Side-chain replacements in a minibinder for a Rhodospirillales protein

The starting design is a minibinder of 63 residues that rests its second and third helices against the target, a peptidoglycan binding-like domain-containing protein from Rhodospirillales. All structures and effects on binding described here come from computation, with no experiment behind them.

Target sequence, possibly one domain of the full protein: MPNLYQLKSSIDESASADEDDVLAVKTALNRIGYYDDPGWGISSYPDRNLFDAIQKFQTDFGLTSDRVMKPGGPTEKELAARSPIYRCVRCGGPHGGVYGPICHKCLEREQNS

Starting binder sequence: SSSDEMERELERLVAEALREARRGNKRAIRETLRRIIRLARANRLSQDLVNAILESIRRVFRQ

Predicted structure:
Amino acid sequence: MPNLYQLKSSIDESASADEDDVLAVKTALNRIGYYDDPGWGISSYPDRNLFDAIQKFQTDFGLTSDRVMKPGGPTEKELAARSPIYRCVRCGGPHGGVYGPICHKCLEREQNS
Amino acid sequence: SSSDEMERELERLVAEALREARRGNKRAIRETLRRIIRLARANRLSQDLVNAILESIRRVFRQ
């Protein structure tokens, strides 16, 4: 399998979060039913529903329910085990691994050039 | 003042997003939200305000 996506920085309510980190975590949580797509697509903004989803995930899996994900921490490890997200080898962005090491956007760009 | 101009622009963008949410236009919602988020970051608007805006749009979209 290609490289798992790894957080660049902590995701917490009191700080600016990396946009790719947020997208990766929302996508992973959406896949396993913790984060709902609002109907227009999952954004990279760290909204309240993201932190509620992190907390619910933490509670359900016996983790510290602090609404925080730290790089390499127990919440990231648990989420990666249950809903792996991968790092695109072209753009570095998060993806589901459906097309191997390249995300759908990059694959389309290469096929259409 | 520039704060008043920002507030007027934010109000216009939020009204547009709510209108597009009533229409069910997903792409327009996404595009308008990107503009709202850029404005919020540039002016350091509170997370509570942005979350309230997102919740309002979500509520209208789901009706």
């Amino acid at each position: 399998m290609p490289n798992l996506y790894q957080l660049k920085s902590s995701i917490d309510e009191s700080a600016s979060a990396d946009e790719d980190d947020v997208l990766a975590v929302k996508t992973a949580l959406n896949r396993i039913g913790y984060y709902d797509d609002p109907g227009w697509g999952i954004s990279s903004y760290p909204d309240r529903n993201l932190f509620d989803a992190i907390q619910k995930f933490q509670t359900d899996f016996g983790l510290t329910s602090d609404r925080v994900m730290k790089p390499g921490g127990p919440t990231e490890k648990e989420l990666a085990a249950r809903s792996p997200i991968y790092r695109c080898v072209r753009c570095g962005g998060p993806h589901g691994g459906v097309y191997g090491p390249i995300c759908h956007k990059c694959l389309e760009r290469e096929q259409n050039s | 003042s520039s704060s008043d101009e920002m507030e007027r622009e934010l109000e216009r963008l939020v009204a547009e997003a709510l209108r597009e949410a009533r229409r069910g236009n997903k792409r327009a919602i996404r595009e308008t939200l990107r503009r709202i988020i850029r404005l919020a970051r540039a002016n350091r608007l509170s997370q509570d305000l942005v979350n309230a805006i997102l919740e309002s749009i979500r509520r209208v979209f789901r009706q």

Two aromatic residues in the target's loops take up much of the interface. Target Trp40 is surrounded by the binder's Lys26, Ile29, Arg30, Leu33, Ile57 and Phe61, with Arg30 also hydrogen bonding to its backbone. Target Tyr45 lies against the binder's Ile37, Val50 and Leu54. Elsewhere, binder Arg41 forms a salt bridge with target Glu19, while binder Gln47 and Asn51 hydrogen bond to the backbone of target Glu13 and Arg48, respectively.

Each variant is made from the best design so far, called the incumbent, and compared with it. Every replacement is in the binder.

1. What does L54M, in the third helix, do to the starting design? Predicted binding is weaker, so the starting design remains the incumbent. Leu54 lies against target Tyr45, and methionine keeps that contact while also reaching target Asp47. A flexible, unbranched chain may fit the ring less snugly, and a nonpolar group probably gains little beside a charged aspartate.

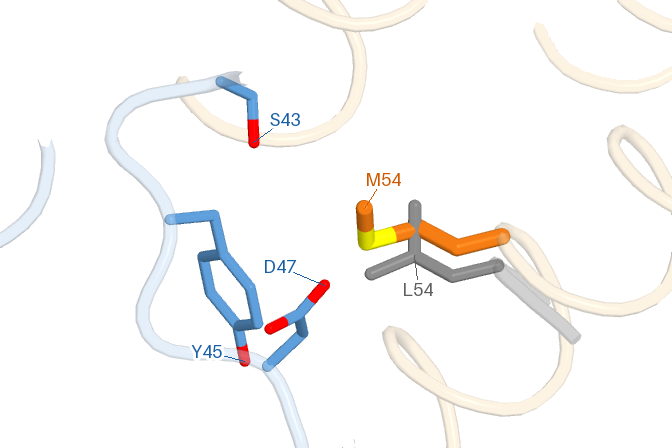
L54M is shown with target Ser43, Tyr45 and Asp47, with the old side chain in gray, the new one in orange and the target's residues in blue. These views use one predicted model apiece and draw its polar contacts as dashes; the text goes by what most predictions agree on, which may be fewer bonds.

2. How does the pair K26R and F61L fare? Predicted binding is about the same, and neither replacement is kept. Lys26 in the second helix and Phe61 in the third both touch target Gly39 and Trp40. Their successors keep Gly39 but leave Trp40, and Arg26 adds a hydrogen bond to the Gly39 backbone. That bond might offset the lost packing, though the separate effects cannot be told apart.

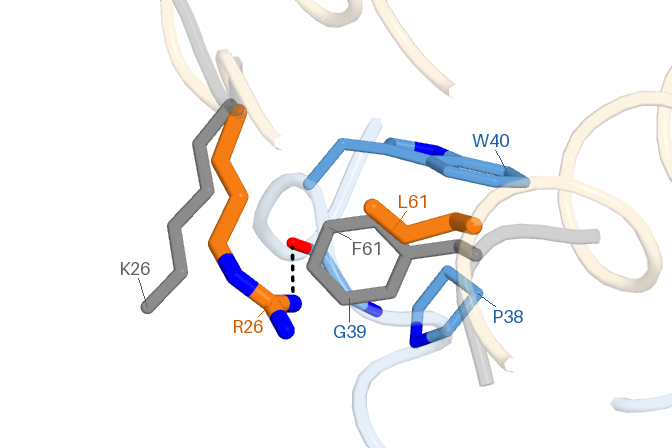
K26R and F61L are shown with target Pro38, Gly39 and Trp40.

3. What follows from V50T, in the third helix? The variant comes out far behind in the prediction and is dropped. Val50 sits against target Tyr45, but with threonine the binder cannot be placed reliably, so there are no new contacts to read. Threonine has nearly the shape of valine, with a hydroxyl in place of a methyl group, which suggests that this spot needs to be nonpolar.

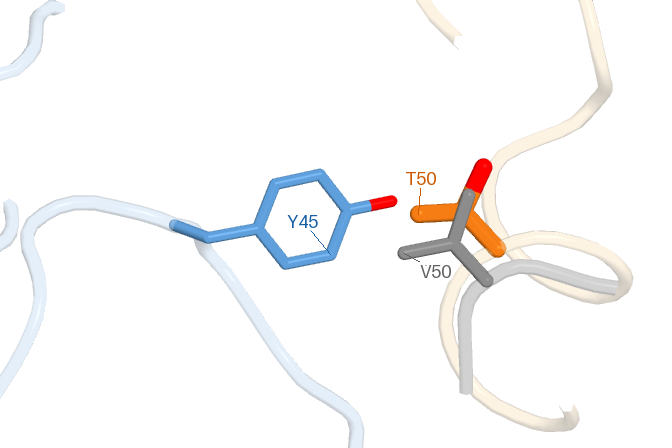
V50T is shown with target Tyr45, the variant laid onto the incumbent's pose.

4. What happens when R58E reverses a charge in the third helix? Predicted binding is stronger, and this variant becomes the incumbent. Arg58 only grazes target Pro38, Trp40 and Asn49, whereas Glu58 settles against Pro38 and Trp40. The target has aspartates at positions 36 and 37, so attraction to this loop is an unlikely explanation. The glutamate may instead fit better or steady binder Arg62, one helical turn away.

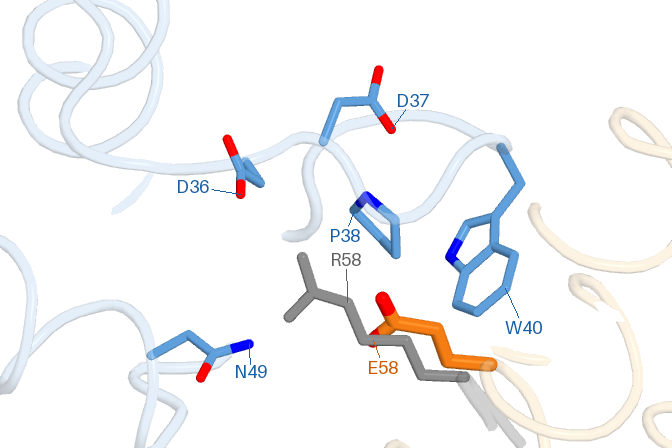
R58E is shown with target Asp36, Asp37, Pro38, Trp40 and Asn49.

5. Does it matter if L54I swaps leucine for its isomer? The replacement is expected to help, and it joins Glu58 in the incumbent. Leucine reaches only target Tyr45, while isoleucine also meets Pro38 and Trp40. Branching closer to the backbone seems to put its bulk where these rings can share it. Binder Arg30 also picks up packing against Trp40. The gain comes even though binder Lys26 leaves target Gly39, and binder Arg41 gives up target Glu19 and a hydrogen bond to the target's Ser44 backbone.

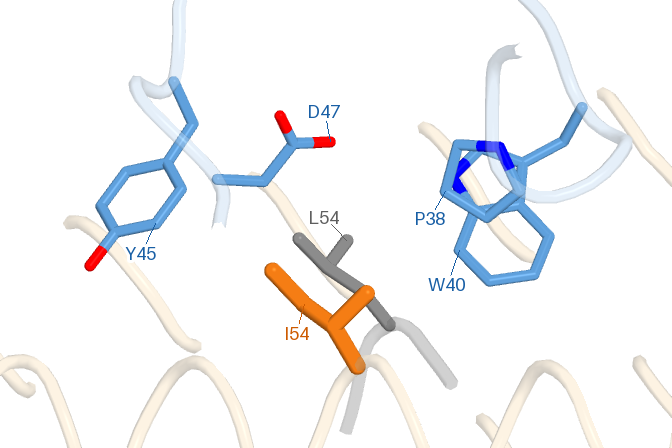
L54I is shown with target Pro38, Trp40, Tyr45 and Asp47.

6. What is the effect of shortening a polar side chain with N51S? The variant comes out behind in the prediction, so Asn51 stays. Both asparagine and serine lie against target Arg48 and hydrogen bond to its backbone, so the contacts do not explain the difference. The larger amide may cover more surface or form the bond with better geometry.

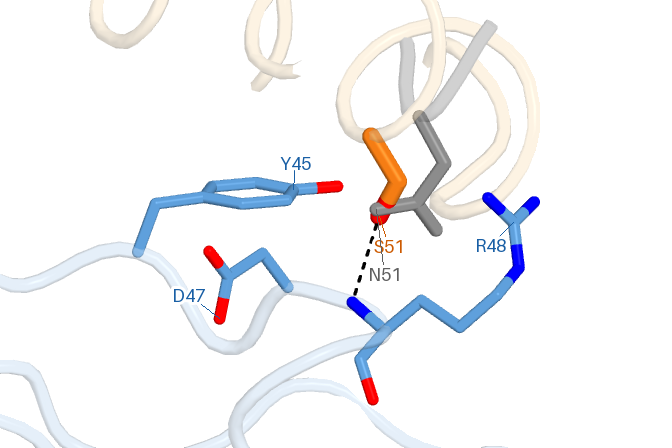
N51S is shown with target Tyr45, Asp47 and Arg48.

7. What comes of combining R38K in the second helix with A52S in the third? Together they are expected to help, and both pass into the incumbent. Neither position touches the target consistently, before or after, which leaves the gain unexplained by contacts. An indirect effect on the binder's helices is possible, and neither replacement can be credited alone.

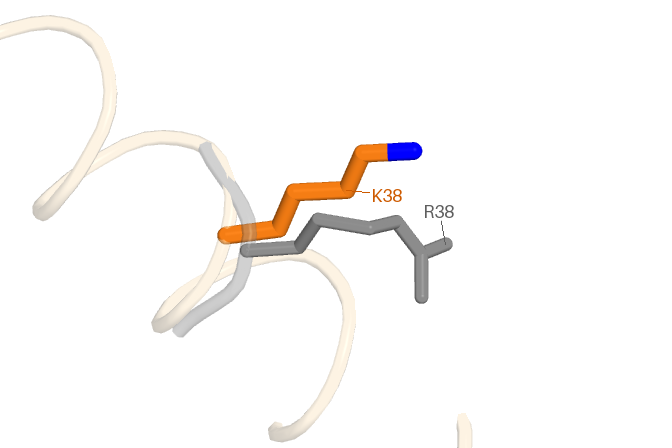
R38K is shown, with no target residue close enough to be drawn.

8. How does E55D, which keeps the charge on a shorter chain, compare? Predicted binding is much weaker, and the incumbent keeps Glu55. Either acid forms a salt bridge with target Arg48, but in the variant the binder's Asp48 loses its own bridge to that arginine. Glutamate's extra reach probably lets the target side chain sit where both binder acids can engage it.

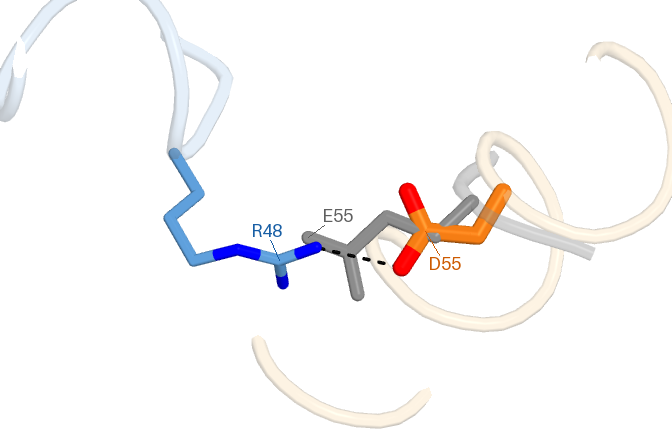
E55D is shown with target Arg48.

9. Now that the binder has changed elsewhere, what does going back with I54L do? It is expected to hurt, so isoleucine is retained. In the incumbent, Ile54 spans target Pro38 and Tyr45, while leucine touches only Tyr45. Binder Lys26 regains target Gly39 and binder Arg41 regains target Glu19, but evidently these do not compensate. Of the three side chains tried here, only isoleucine reaches Pro38, a plausible source of its advantage.

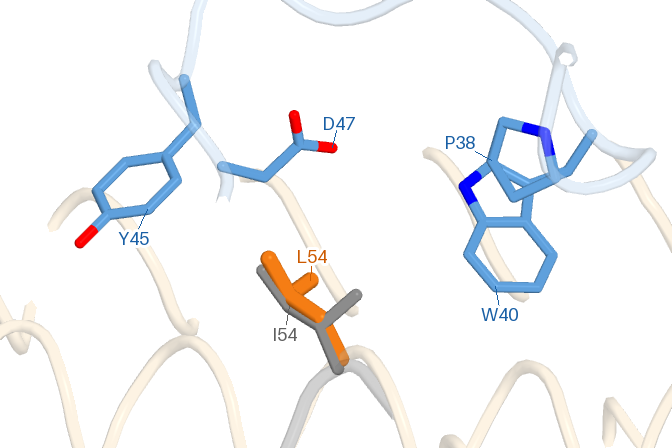
I54L is shown with target Pro38, Trp40, Tyr45 and Asp47.

10. What does D4E, in the first helix, bring? The variant is roughly level with the incumbent in the prediction and is not adopted. Neither acid has a lasting contact with the target. With the charge preserved and the position away from the interface, a little extra length seems to make no difference.

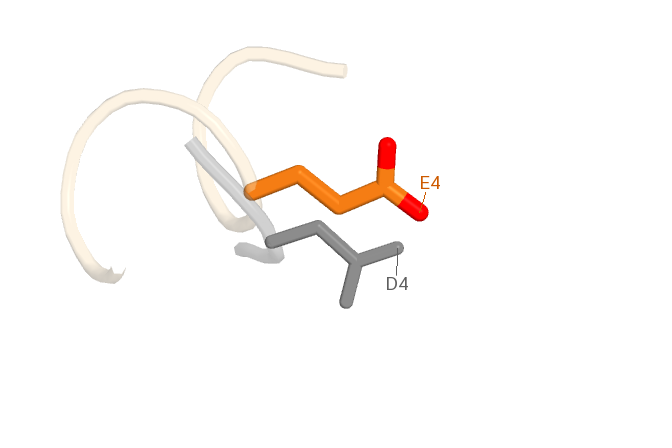
D4E is shown, with no target residue close enough to be drawn.

11. How does the isomer swap I29L turn out in the second helix? Predicted binding is far weaker, and Ile29 stays. Leucine still touches target Trp40, as isoleucine does, but binder Lys26 loses its contact with that residue. Binder Arg41 meanwhile gains contact with target Glu19 and a hydrogen bond to the target's Ser44 backbone. The different branching may disturb the fit around Trp40 and shift the binder slightly, at a cost that Arg41 cannot repay.

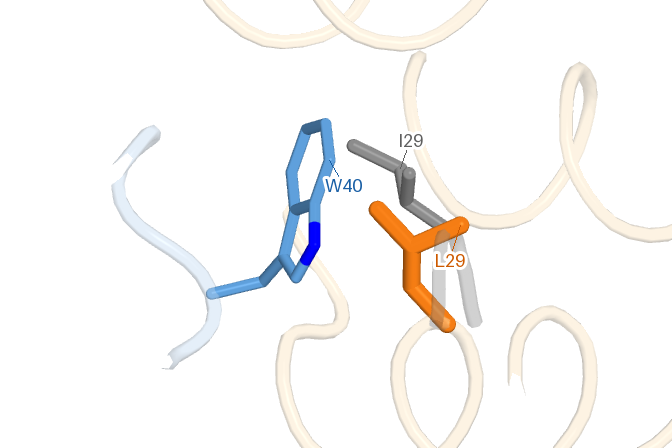
I29L is shown with target Trp40.

12. What happens when D48A removes a charge from the third helix? It is expected to hurt a great deal, and the incumbent stands. Binder Asp48 forms a salt bridge with target Arg48, whereas the small, neutral alanine makes no consistent contact. E55D loses the same bridge and also falls far behind, which strengthens the inference that this pairing matters.

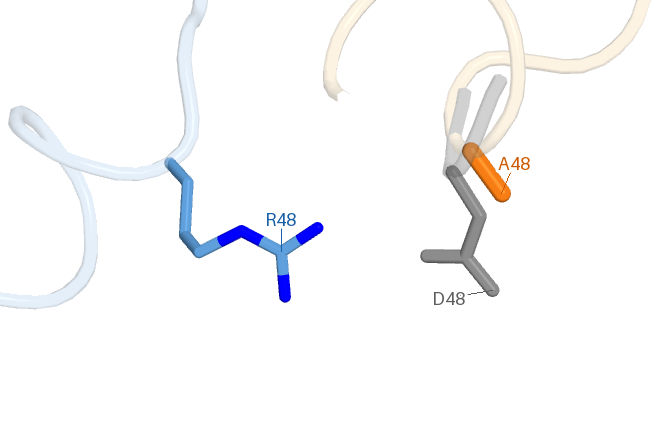
D48A is shown with target Arg48.

13. What does the charge reversal E58K do? The variant comes out well behind in the prediction, so Glu58 is kept. Lysine lies against target Pro38 and Trp40 just as glutamate does, and binder Lys26 gains target Gly39. However, binder Arg62 loses its hydrogen bonds to the backbone of target Asp37 and Pro38. Glu58 may hold Arg62 in position, while a positive neighbor repels it. This would fit both arginine and lysine trailing glutamate at position 58.

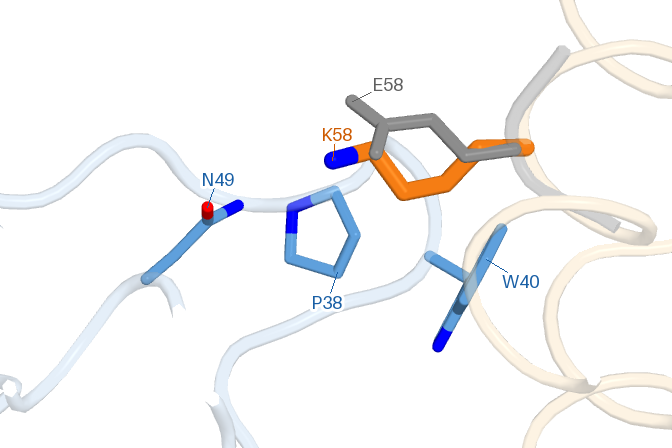
E58K is shown with target Pro38, Trp40 and Asn49.

14. What is the result of R62L, near the end of the third helix? Predicted binding is much weaker, and the replacement is discarded. Arg62 hydrogen bonds to the backbone of target Asp37 and Pro38, but leucine has no regular contact with the target. Exposed backbone carbonyls suit a long hydrogen bond donor, and a nonpolar side chain has no donor to offer them.

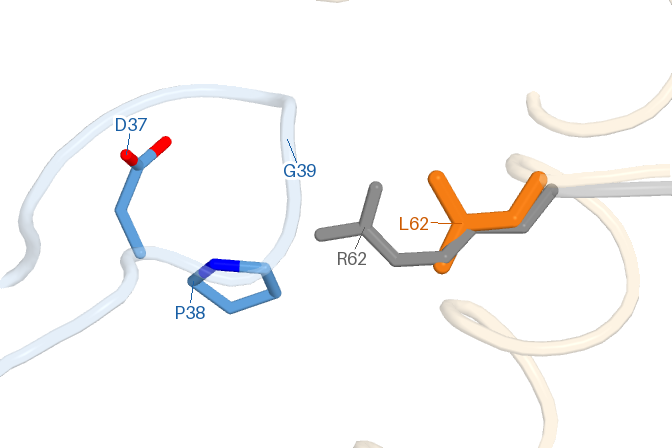
R62L is shown with target Asp37, Pro38 and Gly39.

15. How does the binder respond to a larger, aromatic side chain with I57W? The variant falls far behind in the prediction, leaving Ile57 in place. Isoleucine lies against target Trp40, and the tryptophan variant yields no trustworthy placement on the target. The likely reason is crowding, since a bulky indole could take up room needed by Trp40 or by the binder's own helices.

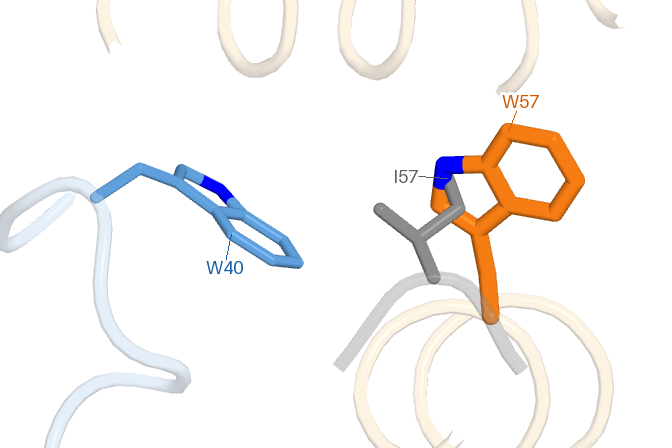
I57W is shown with target Trp40, the variant laid onto the incumbent's pose.

16. What does the polar but neutral R62Q do? It is expected to hurt badly, and the incumbent is unchanged. Glutamine only brushes target Pro38, without arginine's hydrogen bonds to the Asp37 and Pro38 backbone. Taken with the leucine variant, this suggests that polarity alone is insufficient and that arginine's reach, its positive charge or both are needed.

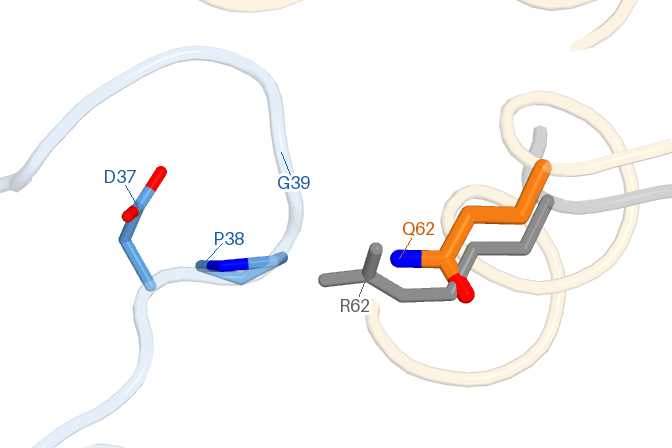
R62Q is shown with target Asp37, Pro38 and Gly39.

The best design overall is the one made in variant 7, carrying R38K, A52S, L54I and R58E. Its predicted binding is far stronger than that of the starting design, and its interface is modelled with confidence.

Final binder sequence: SSSDEMERELERLVAEALREARRGNKRAIRETLRRIIKLARANRLSQDLVNSIIESIERVFRQ

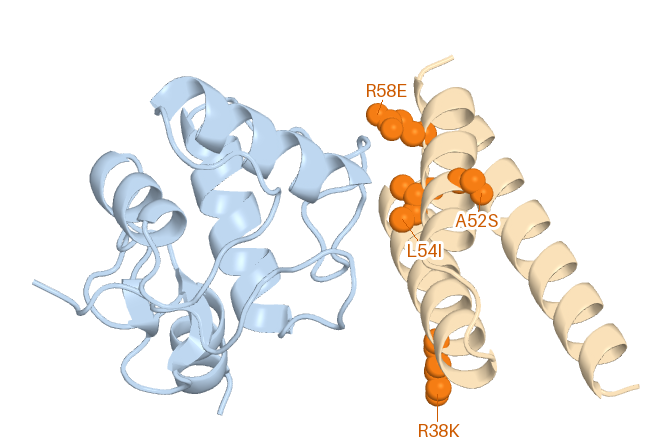
The whole final complex is shown with the target in pale blue, the binder in pale orange and the side chains that differ from the start as orange spheres.

For this target, the predictions favor closely fitted nonpolar side chains around its aromatic loop residues. Binder Ile29 and Ile57 suit target Trp40, binder Val50 suits target Tyr45, and binder Ile54 links Tyr45 with target Pro38. Binder Arg30, Leu33 and Ile37 also line this surface, although no variant tests them.

Around that core, the predictions favor Asp48 and Glu55 on the binder to pair with target Arg48, with binder Asn51 bonding to its backbone. They also favor binder Arg62 for the backbone of target Asp37 and Pro38, with Glu58 beside it. The binder's Arg41 contact with target Glu19 appears dispensable.

The changes to avoid, on these predictions, are leucine at binder position 29, leucine or methionine at 54, a hydroxyl at 50 and a bulky ring at 57. Shorter side chains at 51 and 55, a lost acid at 48, a positive charge at 58 and leucine or glutamine at 62 are likewise expected to weaken binding.